# Mutating a nanobody against a MOSC domain-containing protein

The starting design was a 126-residue nanobody (VHH) directed at a MOSC domain-containing protein from Alphaproteobacteria. All structures and outcomes here came from computation, and none was measured.

Target sequence: MPQLTALTRFPVKGFGPDRLDRADLKPGHTLPFDRAWAIENGPGDFDPAHPAHVKKKHFLMLAGQTDLAQLQTRCDTAGRGFTTRWPDGESITVALDDAASHGPLFARLETLLGEQVRGALRFAHIPGQALTDIPYPHVSLINAASVRDLETRTGHAIDPIRFRGNLLIDGVEPWAEFDWLGRDIRIGDVKLRGQSRIRRCVATSINPDTARRDIDLPAALMAHYGHADCGIYMSVETSGAVTIGDGVELPGPGQA

Starting nanobody: EVQLQASGGGLVQAGGSLRLSCAASGRTYSLWATAWFRQAPGKEREFVTAIHLSVGYTSYTDSVKGRFTISRDNAKNTVYLEMNSLKPEDTAVYYCATTDDDELLGFEDDDEYTYWGQGTQVTVSS

The two are predicted to dock like this:
């Protein structure tokens, strides 16, 4: 039976998943606190004498700092407490909006990343639109059967979390989600509309357990399917909560 | 490795039109966004417009809204800039730039783009 099997957000850009049992979805919004924060890697100051050259900020990114893939993360319900769990079992909790609390995390990150750190680390809050480069709020969906089809064709184990999706569904034919563009699905009582396929980048090649690039997933997608897409973006059409185990109602024939 | 070839520039009278092309080669299937920037003589490079290659969202600097249209043809790995109602202040070298980073924070920051074309000159006479 088609159902929601995982629900995930990524509160800090480039960092590991925060798994949820339930989320409130609302038209015009992403998952609560999804990609709400980033970490600057060497901040620049604004120069009023050269405003067109606003100091460029380099943020920690999974593709550039692959060791971040090994961290498990959690964010509290208020979206302020951020906990990282490290491979040695250490947990570090900071308040995202309280710079005085950040030192222990940044010290540990500096040790992990070494020469990849370009300067002082600093959290940045990017209100309203910093979660993604897309101007409309969206939720991403991955079909587990599509990922298993890719595993079969490549002969390589592929954890769906590589695609950093918000909604993981199962019980649907592989790649059926590509037929949902412009159409509605229902998860529990929430209606969502398919918007576009998600083109995949080199960050998906990073193994979340080892932090190594073990398979070139964009190239593998291209070789086997003639495109580098996996998953779809969806817009929330009605308010409501989604919960792991909720049924997924597929588009009917002829839905436009 | 991605390489970009910008073309289509030239000399045009004020009020005229031009169409620029930015053709990508190499690992084009991993690209997220493509932008046009321009640099006039003696000025700093400035953002003109960008397009998200997956969803087709576009962004424009205020001075070109309604006159310029960015579009994509993903099958040809090419992004176009149609420039209408050209003004002398549009005179510049136009550069296309692209990125394969899916954690892009904003379209308008040239630091977000990894690969750059060589530029094509647009000259608008009054």

Residues are numbered sequentially along each chain. In the nanobody's CDR1, Arg27 formed a salt bridge with target Asp216, and Tyr29 lay against target Pro218, Ala219, Met222 and Ala228. CDR2 rested on target Ile134, Pro135 and Tyr233, while Glu103 of CDR3 paired with target Lys13 and Arg164. Each variant was made from the running best, initially this design, and compared with it.

## Variant 1: S54I and L104I

Ser54 in CDR2 hydrogen-bonded to the backbone of target Arg197, and Leu104 in CDR3 packed against target Asp133. The pair of mutations was computed to be unfavorable. No reliable binding mode emerged, so the cause was unclear, although isoleucine lacks serine's hydrogen-bonding hydroxyl.

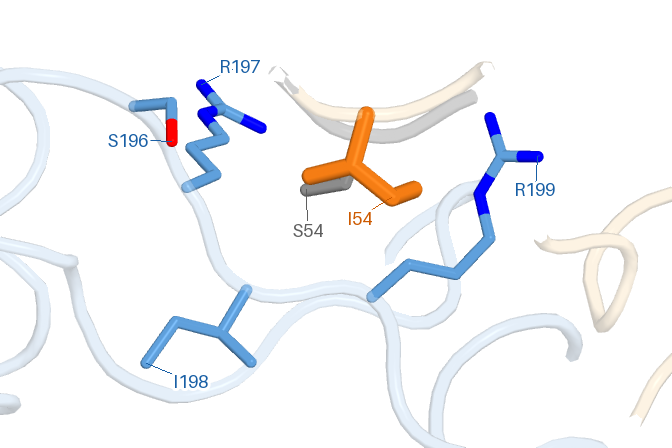
S54I is shown near target Ser196 to Arg199, with the old side chain gray, the new one orange and target residues blue. Only one of the repeated predictions is pictured each time, with dashes for its possible hydrogen bonds; only those that persist from model to model count as bonds in the text.

## Variant 2: S30H, Y57R, L104N and F107Y

Ser30 in CDR1 grazed target Arg199 to Cys201 and Pro218. Tyr57 in CDR2 lay on target Pro135, and Leu104 and Phe107 in CDR3 on target Asp133. The result was a predicted loss. The nanobody could not be placed with confidence, leaving no contacts to interpret.

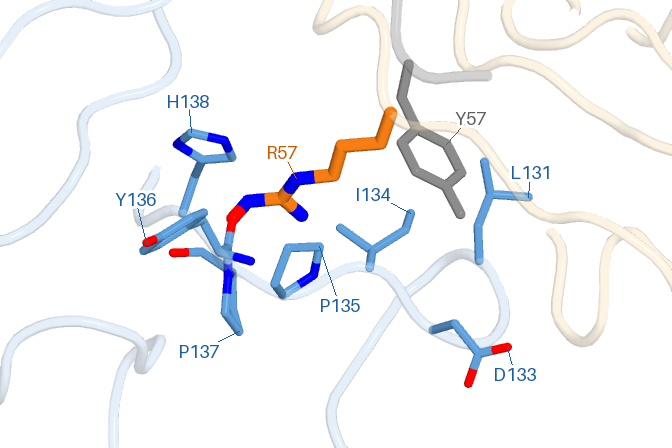
Y57R is shown with target Leu131 and Asp133 to His138.

## Variant 3: S30Y and L104N

Here the lightly engaged Ser30 became aromatic, and Leu104, against target Asp133, became polar. This was predicted to be deleterious, and the placement was again uncertain. Every variant so far had replaced Leu104, which suggested that it mattered, but none had changed it alone.

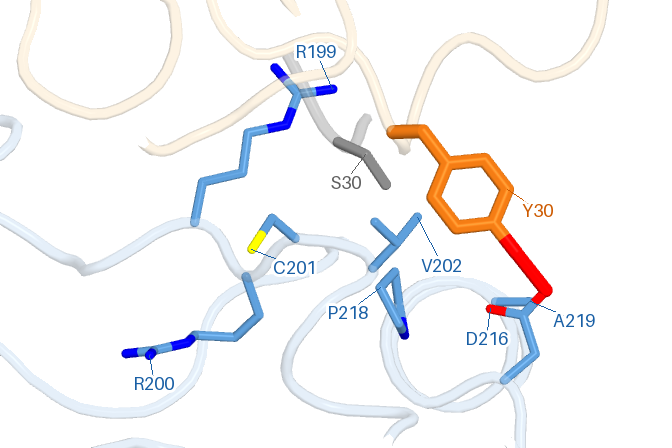
S30Y is shown near target Arg199 to Val202, Asp216 and Pro218.

## Variant 4: L31E and W32Q

In CDR1, the backbone of Leu31 bonded to target Arg199, while Trp32 only skimmed that residue and its surroundings. These mutations brought a large predicted gain and became part of the running best.

Glu31 kept the backbone bond. Gln32 packed against target Arg199 and hydrogen-bonded to its backbone, and the nanobody's Thr28 and Leu53 also engaged this arginine. A slim amide may have let the loop settle where a bulky indole could not, though the two mutations were not separated.

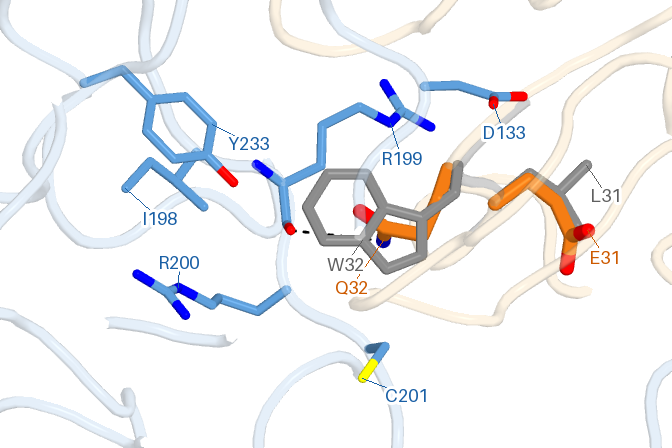
W32Q and L31E are shown around target Ile198 to Cys201 and Tyr233.

## Variant 5: L53D and V55D

Both positions lay in CDR2, Leu53 against target Arg199 and Val55 against target His138 and Tyr233. The double mutation was predicted to be severely damaging.

Asp53 formed a salt bridge with target Arg199, but Asp55 made little contact, and the nanobody's Arg72 came close to the like-charged Arg199. The new ion pair probably could not repay the lost nonpolar packing and the cost of stripping water from carboxylates.

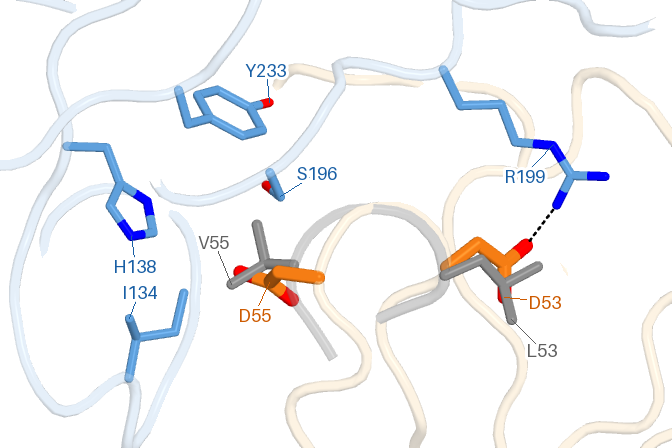
V55D and L53D are shown with target His138, Arg199 and Tyr233.

## Variant 6: L53R and L104P

Leu53 rested on target Arg199, whereas Leu104 now only brushed target Leu131 to Asp133. The variant was computed to be unfavorable.

Arg53 still packed on target Arg199 but put positive charge beside it, and the backbone bond from the nanobody's Glu31 disappeared. Pro104 made only faint contact. Repulsion was a plausible cause, as was proline's restriction of the loop.

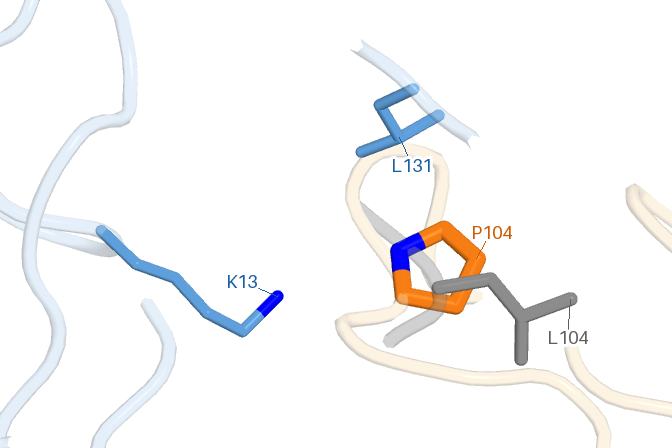
L104P is shown beside target Lys13 and Leu131.

## Variant 7: L53V, S54Y, E103D and L105I

Leu53 packed on target Arg199, and Ser54 now bonded to that residue's backbone. In CDR3, Glu103 formed salt bridges with target Arg35 and Arg164, and Leu105 contacted target Lys13, Phe59 and Leu131. A large predicted loss followed.

Val53 scarcely reached target Arg199, and Tyr54 traded the hydrogen bond for packing on target Arg197. Ile105 stayed well packed. Asp103 lost the salt bridges, probably because aspartate is one methylene shorter than glutamate.

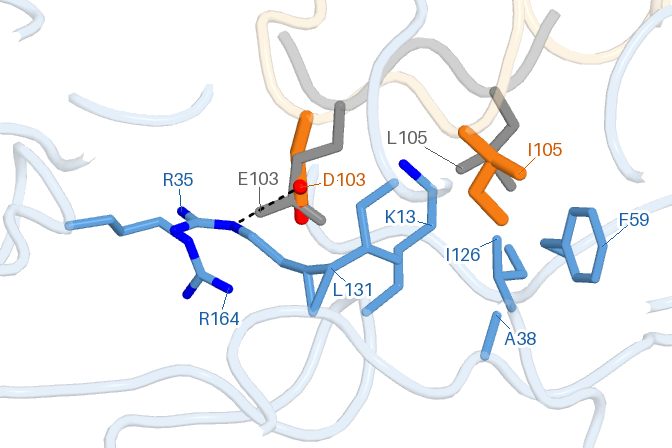
L105I and E103D are shown with target Lys13, Arg35, Phe59 and Arg164.

## Variant 8: E31I, V55T, S59H and L105I

Glu31 bonded through its backbone to target Arg199, and Val55 lay on target His138 and Tyr233. Ser59 in CDR2 had no lasting partner, while Leu105 met target Lys13, Phe59 and Leu131. The set was predicted to be advantageous and was carried forward.

Ile31 preserved the backbone bond, Thr55 packed on target Tyr136 and Tyr233, His59 remained free, and Ile105 kept leucine's partners. Such small differences did not explain the gain.

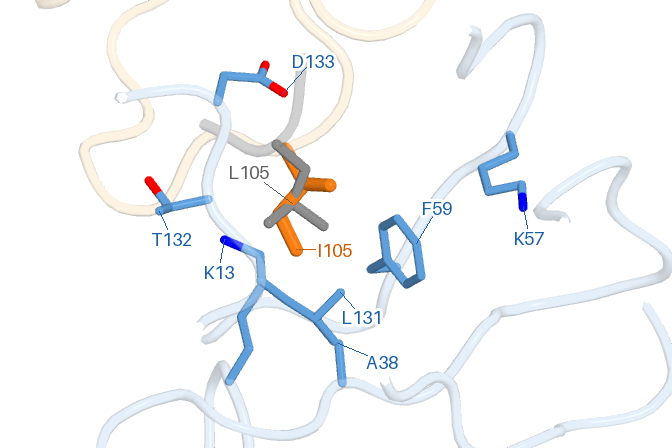
L105I is shown among target Lys13, Phe59 and Leu131.

## Variant 9: S30P and D109Y

Ser30 lightly touched target Arg199, Arg200 and Pro218. Asp109 in CDR3 packed along target Lys55 to Lys57, bonding to the backbone of Lys56 and Lys57. The changes were predicted to be strongly deleterious.

The nanobody shifted. Pro30 packed on target Pro218, but Tyr109 found no stable partner. CDR1 lost its salt bridge to target Asp216 and the backbone bonds from Thr28 and Tyr29 to target Arg199. Anchors in both loops thus appeared to have loosened.

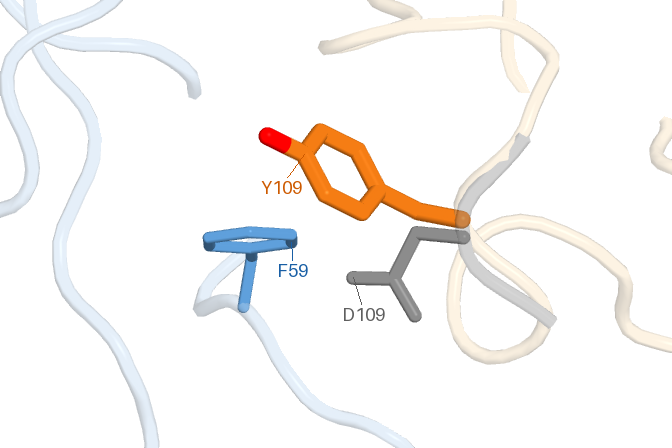
D109Y is shown near target Phe59, with the old nanobody superimposed on the new pose.

## Variant 10: Q32Y and D100F

Gln32 bonded to the backbone of target Arg199 and packed on Arg199 and Cys201. Asp100 in CDR3 lay at the fringe of target Cys201 and Val202. The aromatic replacements were computed to be highly unfavorable.

Tyr32 bonded along the target backbone from Arg199 to Cys201, and Phe100 packed on target Val202. However, the nanobody's Thr28 and Tyr29 lost their bonds to target Arg199, suggesting that added bulk had disturbed CDR1.

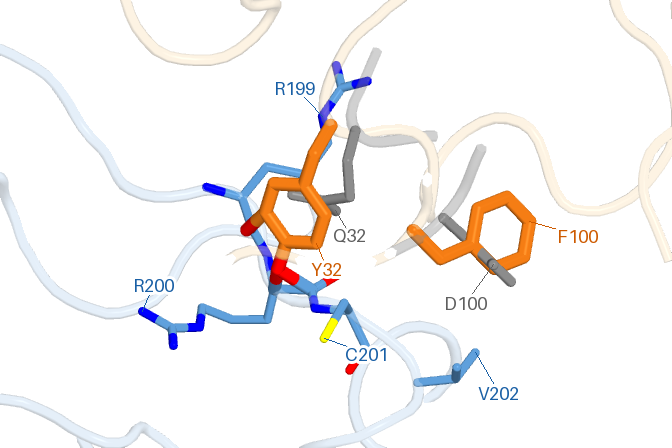
Q32Y and D100F are shown against target Arg199 to Val202.

## Variant 11: I31L, S54R, G106R and F107W

Ile31 and Ser54 hydrogen-bonded to target Arg199. The backbones of Gly106 and Phe107 in CDR3 bonded to target Asp133, on which Phe107 also packed. Together the mutations gave a large predicted loss.

Leu31 retained its bond, but Trp107 hardly contacted target Asp133. Arg54 paired with target Asp229 yet sat near target Arg199, and Arg106 approached target Lys57. Exchanging hydrogen bonds for like-charge encounters was the likely problem.

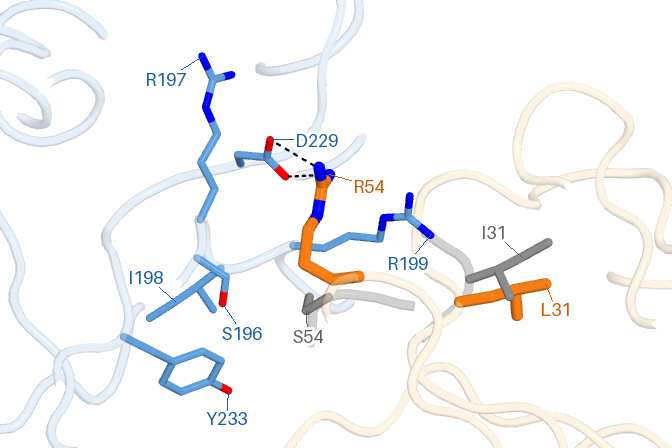
S54R and I31L are shown with target Ser196 to Arg199 and Asp229.

## Variant 12: Y57K and F107M

Tyr57 covered target Ile134 and Pro135, and Phe107 engaged target Asp133. The substitutions were predicted to be neutral, so the running best was unchanged.

Lys57 packed on target Tyr136 and Met107 on target Ile134. These flexible chains may have found enough alternative contact to offset the missing rings.

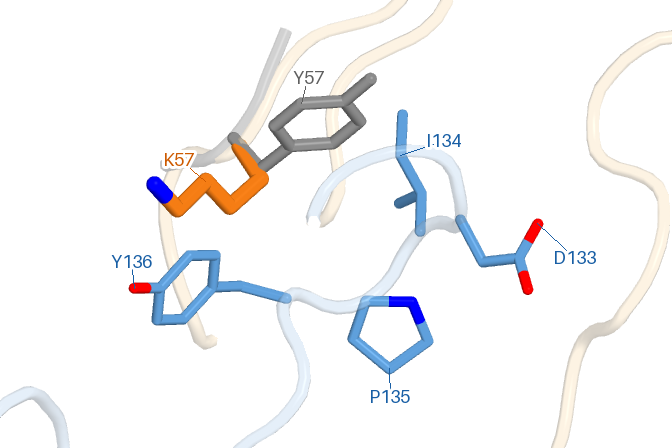
Y57K is shown beside target Asp133 to Tyr136.

## Variant 13: Q32F and F107Q

Gln32 hydrogen-bonded to the backbone of target Arg199, while Phe107 lay against target Asp133. This variant was predicted to be very damaging.

Phe32 packed on target Arg199 to Cys201 without a hydrogen bond, and the nanobody's Tyr29 and Leu53 lost their hold on Arg199. Gln107 bonded instead to target Ala52, backbone to backbone, suggesting a rearranged CDR3. A ring at position 32 again seemed a poor fit, though it was never tested alone.

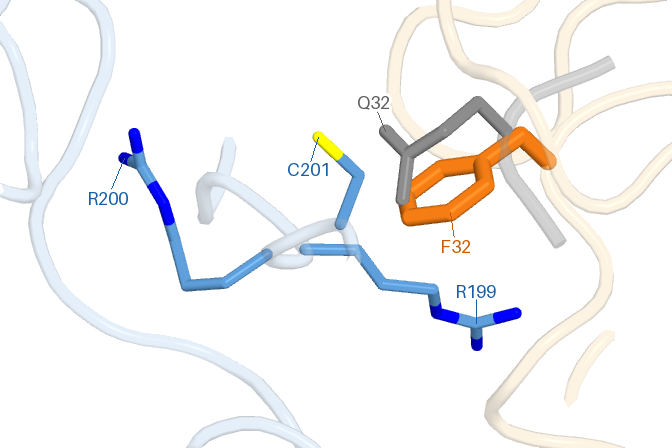
Q32F is shown against target Arg199, Arg200 and Cys201.

## Variant 14: H52N, Y57G and D111Y

In CDR2, His52 packed on target Ile134, and Tyr57 on Ile134 and Pro135. Asp111 in CDR3 packed against and hydrogen-bonded to target His58. The combination was predicted to be beneficial and became the running best.

The binding mode shifted. Asn52 met target Leu131, Gly57 made little contact, and Tyr111 lay against target His58 and Arg118. The nanobody's His59 reached target Ile134, and its Leu104 formed a backbone bond with target Leu131. A trimmer CDR2 and the new ring may both have helped it reseat.

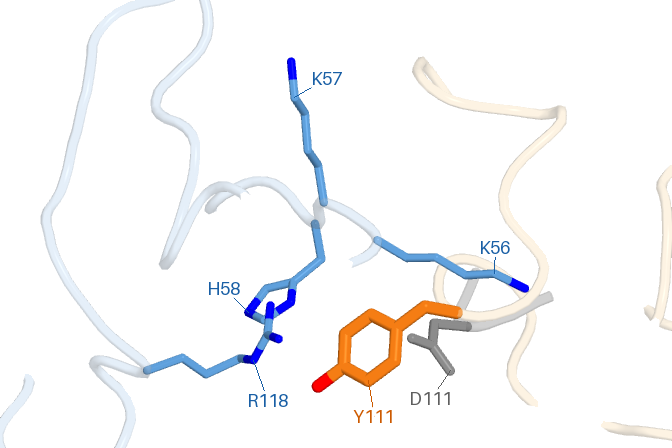
D111Y is shown with target Lys56, Lys57, His58 and Arg118.

## The final design

Variant 14 was the overall best, with a confidently modelled interface and a large predicted gain over the start. It carried L31I, W32Q, H52N, V55T, Y57G, S59H, L105I and D111Y.

Final nanobody: EVQLQASGGGLVQAGGSLRLSCAASGRTYSIQATAWFRQAPGKEREFVTAINLSTGGTHYTDSVKGRFTISRDNAKNTVYLEMNSLKPEDTAVYYCATTDDDELIGFEDDYEYTYWGQGTQVTVSS

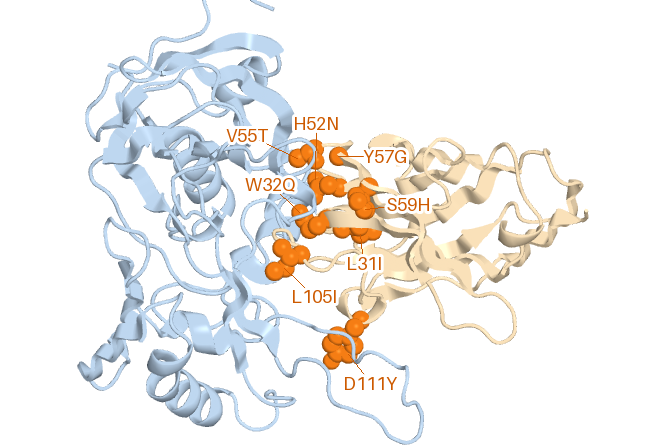
The final complex shows the target in pale blue, the nanobody in pale orange and the side chains that differ from the start as orange spheres.

## What the predictions favored

The predictions favored a binder organized around target Arg199, held by backbone bonds from nanobody positions 28, 29 and 31, a slim amide at 32, leucine at 53 and a small hydroxyl at 54. Arg27 and Tyr29 secured the target patch from Asp216 to Ala228.

In CDR3, acidic side chains suited the basic surface: Asp101, Asp102 and Asp110 paired with target Lys13, Arg200 and Lys56, respectively, and the longer Glu103 reached target Arg35 and Arg164. Nonpolar residues at nanobody positions 105 and 107 and a tyrosine at 111 supplied packing, while position 57 accepted varied side chains.

Because mutations came in groups, the warnings remained inferences. The predictions argued against rings at nanobody position 32, aspartates at 53 and 55, shortening Glu103, replacing Leu104 or Asp109, and adding positive charge near target Arg199 or Lys57. New contacts did not compensate in variants that lost CDR1's backbone bonds to target Arg199.